# Side-chain swaps in a nanobody against an LRCH1-like protein

The target was leucine-rich repeat and calponin homology domain-containing protein 1-like, from Neoptera.

Target sequence: MAVLTNMNLTSQSQVHLARSLERILEEAHLSGELNLSGRKLKDFPNSGGKYDLSDSVIVDLSKNRFIELPLEITNFWSLERLSCHHNNIKSVPDSVLFLQSLIYLDLS

Starting nanobody, numbered sequentially along the chain: QVQLVESGGGLVQAGGSLRLSCAASGFISSGVPMAWYRQAPGKEREWVAAIRLKDGDTKYADSVKGRFTISRDNAKNTVYLQMNSLKPEDTAVYYCYVYQDKEYWGQGTQVTVSA

Predicted complex (target, then binder):
């Protein structure tokens, strides 16, 4: 009972978090604006590619716990604005060269 | 999961041509680009070209622009790199690459361009 309860609470918390992030990704797919600010993220949320975010124009990853710019961002070839302030970014992947539309970048 | 298999490498004289193929197995989301990287002996791996599967949009490194053409055949789940006007400095192991849920690399195919 206690083991099942603990596993259920952990699984429900992960499922609830996944559903909340999934709604954000779905809305971003439709709007081109992805706001993940203030969510204590260490990794870019991956829904197995369910939502095509590659046409994203504005992305906010601020106030999270990233230690490097997530590689997913380099797939966003239409990206114009990227905010990553208030993270622990120590490295940027070489493939950011793909982001030829980028006009605003905040890594502070 | 995704597996990538390169083919088409070989030995060619400067000025010659080669066509590389990268056959992908597994699911790749249409918004994810497929890319070629290369690594020459004693050098860091460098990006060469990329193509976005959903619309065929392409990008090239300056060193190969005008000489290399990346293309796709979505029905065969395959990406090609046509390499023309080859130079000795193009000698490298060429790798197919995808980033989706994680990094996927092929095993590489050797291209050697003799003077």

All structures and binding effects described here were predicted by computer, and none was measured at the bench.

## Mutant 1: V32Y, K59Y

Swapping in V32Y and K59Y was expected to hurt binding badly. The binder's Val32, in CDR1, had only grazed target Asn75, while Lys59, in CDR2, had lain against target Trp77 and Phe98 and hydrogen-bonded to target Gln100. No reliable complex emerged with the two tyrosines, so neither could be singled out. The starting sequence remained the working design.

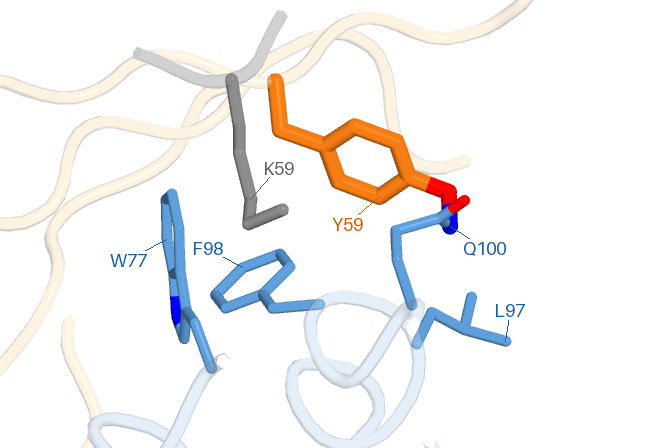
K59Y beside target Trp77, Leu97, Phe98 and Gln100, with the old side chain gray, the new one orange and target residues blue. Throughout, dashed lines are the polar contacts of just the one model drawn; the discussion ignores those that don't recur across predictions.

## Mutant 2: S29T, R52I

S29T with R52I was predicted to be very harmful. Binder Ser29, in CDR1, had been marginal to the interface, but Arg52, in CDR2, had formed a salt bridge with target Asp55 and rested on target Trp77. Isoleucine offers neither charge nor hydrogen bonds, which may have mattered, though the mutant could not be placed with confidence. Both swaps were dropped.

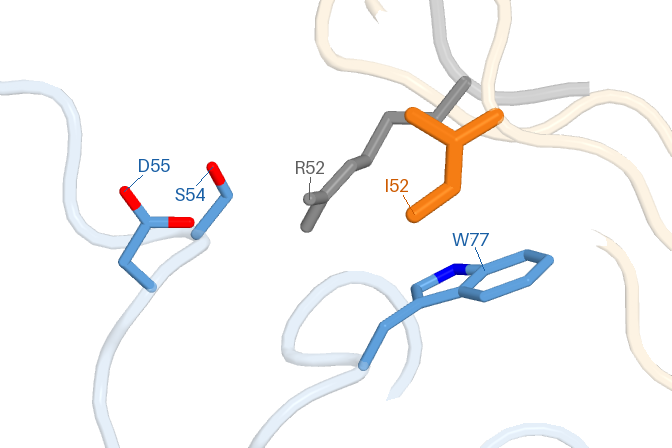
R52I with target Ser54, Asp55 and Trp77.

## Mutant 3: D57Y, Y99H, Q100L

A large loss of binding was expected from D57Y, Y99H and Q100L. The binder's Asp57, in CDR2, had touched target Trp77, and its Gln100, in CDR3, had brushed target Asn46. Binder Tyr99 had done more, packing against target Leu71 and Glu72 and hydrogen-bonding to Glu72 and, through its own backbone, to Asn75. The discarded mutant had no dependable pose to show what replaced these contacts.

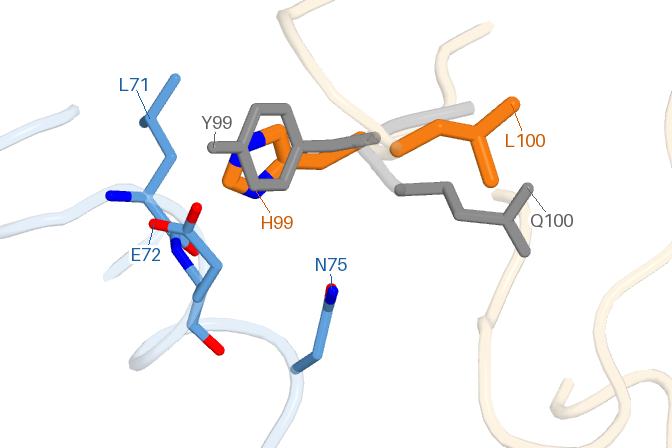
Y99H and Q100L near target Leu71, Glu72 and Asn75.

## Mutant 4: V32A, P33V

The CDR1 swaps V32A and P33V were expected to help. Binder Ala32 made no steady contact, while Val33 kept proline's contacts with target Asn75 and Trp77 and also reached Phe98, a suitable partner for a branched hydrocarbon.

New hydrogen bonds joined the binder's Gly31 backbone to target Asn75, binder Arg52 to the Asn75 backbone, and the binder's Tyr60 backbone to target Gln100. Binder Tyr99 gave up its earlier hydrogen bonds and bonded to the target's Glu72 backbone instead. Removing proline may have let the loop settle differently, but the swaps were not tested apart. Both entered the working design.

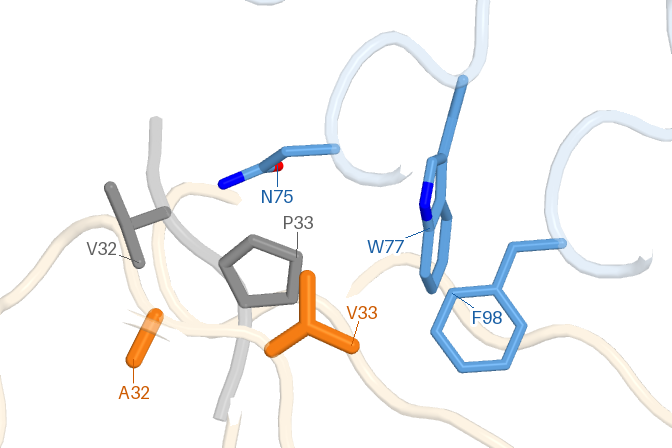
P33V and V32A with target Asn75, Trp77 and Phe98.

## Mutant 5: I51M, D57N, Y99W

Together, I51M, D57N and Y99W were predicted to be highly harmful and were not kept. In CDR2, binder Ile51 had skimmed target Trp77 and Asp57 had leaned on it. Tryptophan at binder position 99 enlarged the ring beside target Leu71 and removed the hydroxyl, but without a trustworthy pose the cause stayed open.

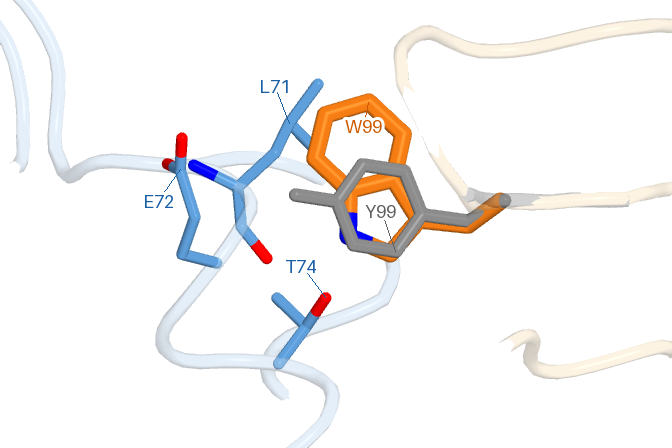
Y99W laid onto the earlier design's pose, beside target Leu71, Glu72 and Thr74.

## Mutant 6: Y99L

On its own, Y99L was expected to hurt. Leucine still met target Leu71 but lost tyrosine's packing and backbone hydrogen bond with target Glu72, and binder Val33 lost contact with target Asn75. Hydrophobic character alone seemed insufficient here, perhaps because the site rewarded both a broad ring and a polar tip. Tyr99 stayed.

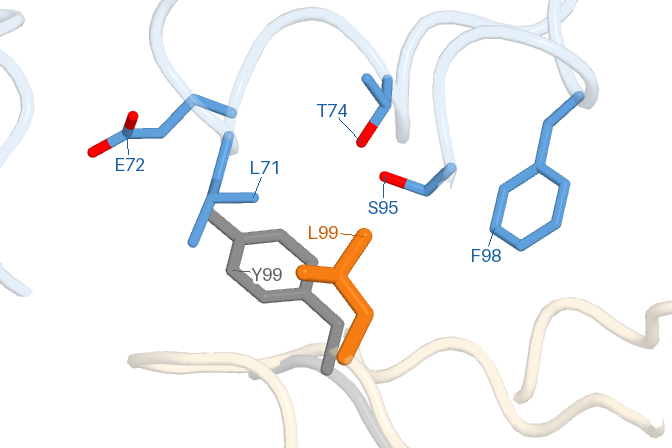
Y99L among target Leu71, Glu72, Thr74, Ser95 and Phe98.

## Mutant 7: K54R, Y99F, E103N

K54R, Y99F and E103N were expected to hurt severely, although each was chemically modest. Binder Lys54, in CDR2, had formed salt bridges with target Asp52 and Asp55 and a hydrogen bond with target Ser54. In CDR3, binder Glu103 had shared target Leu71 with Tyr99. Phenylalanine lacks tyrosine's hydrogen-bonding group, one possible cost, but no credible pose was found and the set was abandoned.

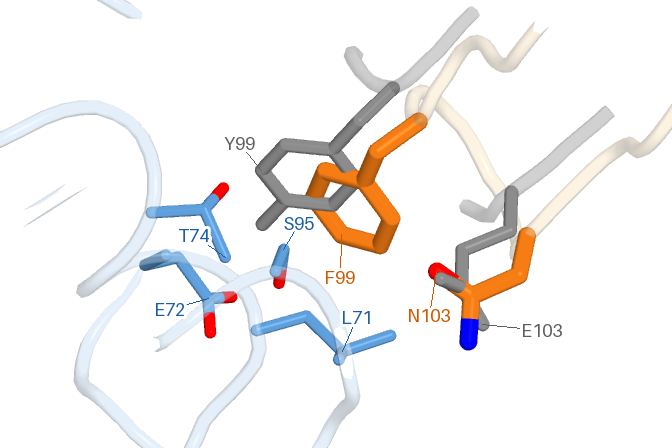
Y99F and E103N with target Leu71, Glu72, Thr74 and Ser95.

## Mutant 8: R52E, Y99D, E103R

The combination of R52E, Y99D and E103R was predicted to be very harmful too. It put a negative charge where binder Arg52 had paired with target Asp55, and another where binder Tyr99 had touched target Leu71 and Glu72, while reversing the charge at binder position 103. Repulsion was plausible, although the uncertain placement could not confirm it. The working design was unchanged.

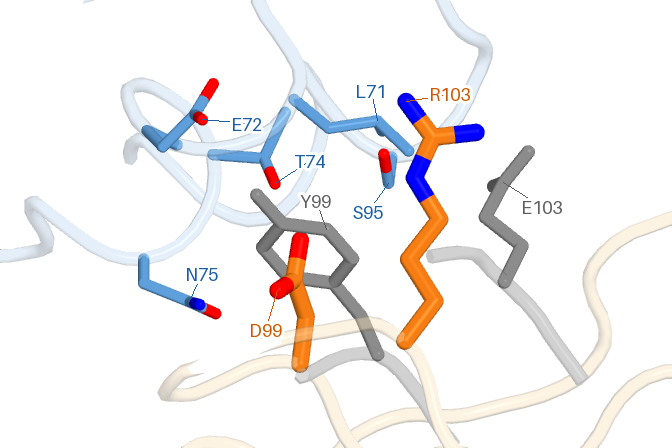
Y99D and E103R near target Leu71, Glu72, Thr74, Asn75 and Ser95.

## Mutant 9: D57M, K59L, Y99W

D57M, K59L and Y99W were expected to hurt greatly. Binder Met57 kept the contact with target Trp77, Leu59 added target Phe98 to lysine's partners, and Trp99 added target Asn75 to tyrosine's. However, the hydrogen bond to the target's Glu72 backbone disappeared, as did the one between the binder's Tyr60 backbone and target Gln100. Wider hydrophobic contact apparently did not make up for these losses, and the swaps were set aside.

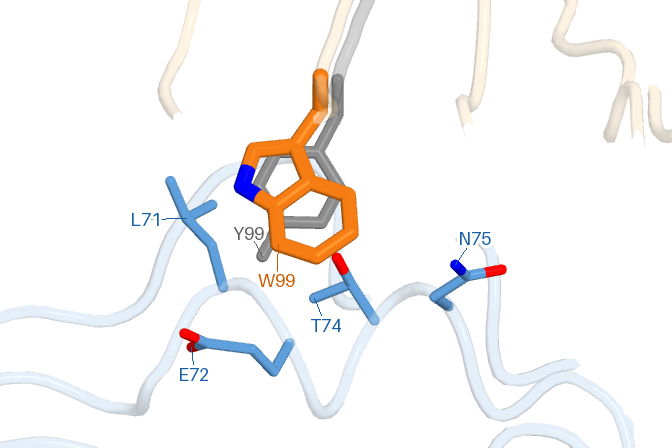
Y99W against target Leu71, Glu72, Thr74 and Asn75.

## Mutant 10: I51F, K54I

For I51F with K54I, the prediction was substantial harm. Binder position 51, barely in reach of target Trp77, gained a bulky ring. Isoleucine at binder position 54 could reproduce none of lysine's polar bonds to target Asp52, Ser54 and Asp55. Either change might explain the lack of a convincing complex, and neither was retained.

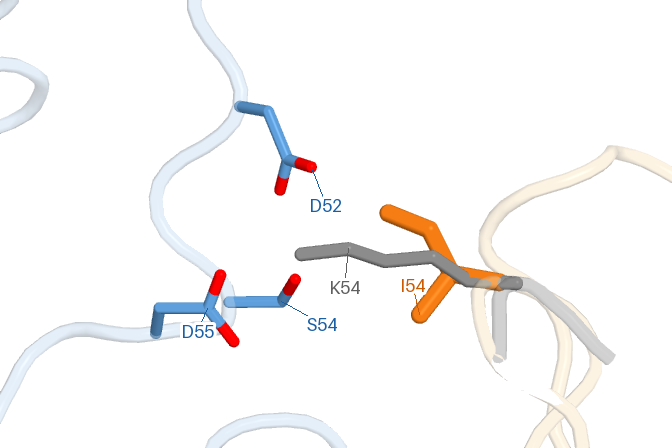
K54I laid onto the earlier design's pose, facing target Asp52, Ser54 and Asp55.

## Mutant 11: V33F, K54G

Binding was expected to suffer heavily from V33F and K54G. Binder Val33 had fitted among target Asn75, Trp77 and Phe98, where phenylalanine may have been too large. Glycine removed the binder's Lys54 side chain and its polar contacts altogether. With no reliable pose to separate these explanations, the working design kept both original residues.

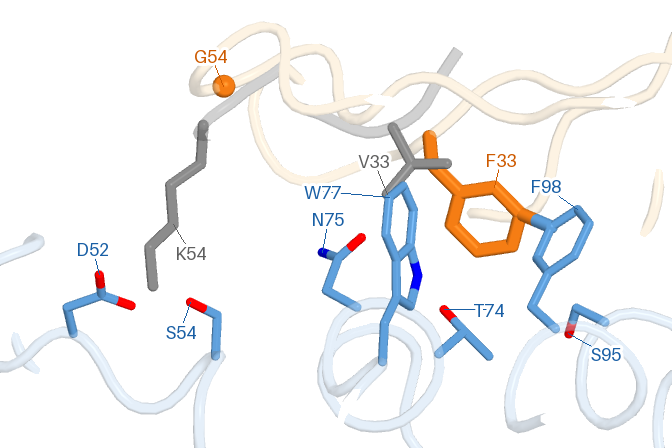
V33F and K54G with target Asp52, Ser54, Thr74, Asn75, Trp77, Ser95 and Phe98.

## Mutant 12: R52S, K59Q, Y99K

R52S, K59Q and Y99K were predicted to be strongly harmful and went no further. Serine was probably too short to span binder Arg52's contacts, which included target Trp77 and the backbones of target Ser54 and Asn75. Glutamine shortened the binder side chain lying along target Trp77 and Gln100, and lysine removed the ring beside target Leu71. The modelled complex was too uncertain to apportion the loss.

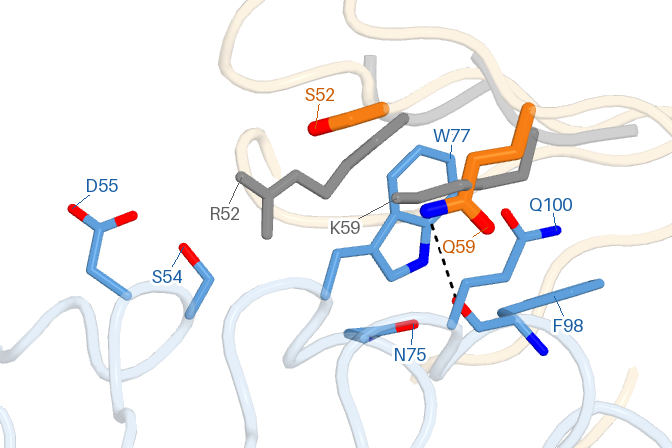
K59Q and R52S near target Ser54, Asp55, Asn75, Trp77, Phe98 and Gln100.

## Mutant 13: Y97F

The single swap Y97F was expected to hurt a great deal. Binder Tyr97, in CDR3, had packed against target Phe98, yet deleting just its hydroxyl left no dependable pose. That hydroxyl had shown no hydrogen bond to the target, so the contacts did not explain the result. The working design kept tyrosine.

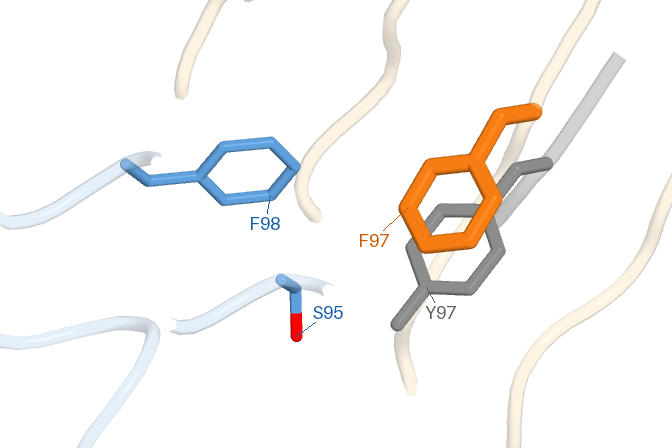
Y97F beside target Ser95 and Phe98.

## Mutant 14: Y99H

Y99H alone was predicted to be very harmful. Histidine still touched target Leu71 and formed hydrogen bonds with its backbone and with target Thr74 and Asn75. As with leucine, though, the contacts with target Glu72 vanished and binder Val33 came away from target Asn75. New hydrogen bonds evidently could not substitute for tyrosine's fit, and the swap was rejected.

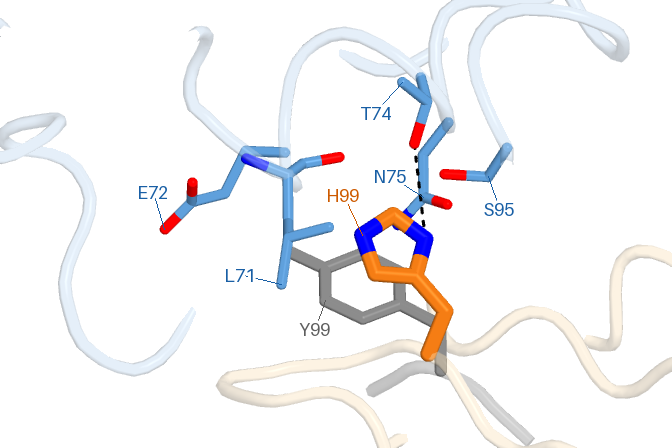
Y99H among target Leu71, Glu72, Thr74, Asn75 and Ser95.

## Mutant 15: A50P, R52Q, Y97F

A50P, R52Q and Y97F were expected to help greatly. Binder Pro50, in CDR2, lay against target Trp77 and Phe98, as alanine had, and proline's ring is well suited to aromatic faces. Binder Gln52 gave up arginine's bonds to target Ser54 and Asp55, but kept the Asn75 backbone hydrogen bond and packed on both Asn75 and Trp77. Binder Phe97 touched target Ser95 as well as Phe98.

Elsewhere, binder Val33 traded target Trp77 for Thr74, and framework Tyr37 gained a hydrogen bond to target Asp94. Binder Lys54 lost its salt bridge to target Asp55 but met Asn75, and binder Asp57 eased off Trp77. The nanobody seemed to have shifted into a better seat that did not need the Asp55 salt bridges. All three swaps joined the working design.

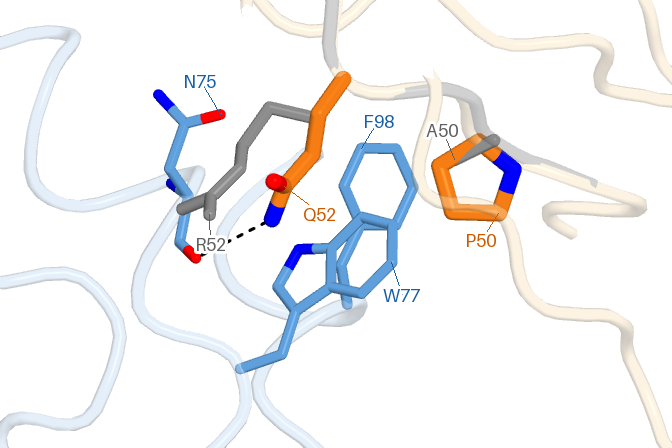
R52Q and A50P with target Asn75, Trp77 and Phe98, the old binder laid onto the new pose.

## Mutant 16: D57A, Y99M, Q100F

Considerable harm was predicted for D57A, Y99M and Q100F. Binder positions 57 and 100 were peripheral before and after. Binder Tyr99, by contrast, had come to pack against target Leu69, Leu71, Thr74 and Pro93 and hydrogen-bond to the Leu69 backbone, and methionine kept only Leu71.

Binder Val33 and Ala35 also lost packing, while binder Glu103 gained contacts but sat close to the like-charged target Asp94. Losing tyrosine was the likeliest cause, though it was not isolated. None of the swaps was adopted.

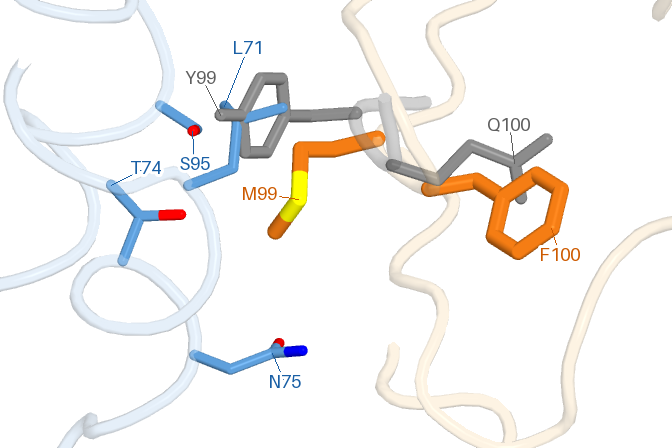
Y99M and Q100F with target Leu71, Thr74, Asn75 and Ser95, the old binder laid onto the new pose.

## Mutant 17: F97Y

Restoring tyrosine with F97Y was predicted to be helpful, and the swap was kept. The ring held its contacts with target Ser95 and Phe98 and added Asp94, while new hydrogen bonds reached the Ser95 side chain and the backbones of Asp94 and Ser95. Tyrosine thus beat phenylalanine in both backgrounds, suggesting that the gain in mutant 15 came from A50P, R52Q or the two together.

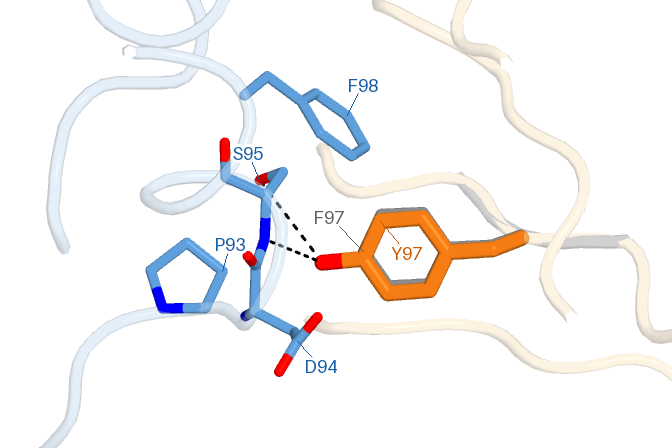
F97Y with target Pro93, Asp94, Ser95 and Phe98.

## The final design and what the target wants

Mutant 17 was the best design overall. It carried V32A, P33V, A50P and R52Q, had a confidently modelled interface and was predicted to bind far better than the start.

Final nanobody: QVQLVESGGGLVQAGGSLRLSCAASGFISSGAVMAWYRQAPGKEREWVAPIQLKDGDTKYADSVKGRFTISRDNAKNTVYLQMNSLKPEDTAVYYCYVYQDKEYWGQGTQVTVSA

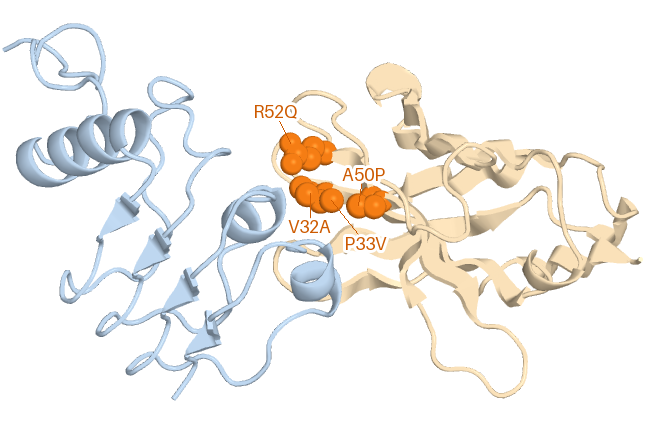
The final complex, with the target pale blue, the binder pale orange and side chains that differ from the start as orange spheres.

The predictions favored a close fit around target Phe98 and Trp77. Compact binder residues Val33, Ala35 and Pro50 joined framework Tyr37 and Trp47 against Phe98, with Pro50 also on Trp77. Binder Lys59 stretched along both rings and hydrogen-bonded to target Gln100. Target Asn75 was served by the binder's Gly31 backbone and the neutral amide of Gln52, while binder Lys54 bonded to target Ser54. The final interface had no salt bridges.

The clearest predicted preference was for tyrosine at binder positions 97 and 99, each supplying a ring and a hydroxyl. Tyr97 engaged target Asp94, Ser95 and Phe98, and Tyr99 covered target Leu69, Leu71, Thr74 and Pro93. The predictions argued against replacing either one. More tentatively, since these swaps came only in groups, they disfavored bulky rings at binder positions 32, 33 and 51, isoleucine, serine or an acid at 52, and giving up the lysines at 54 and 59.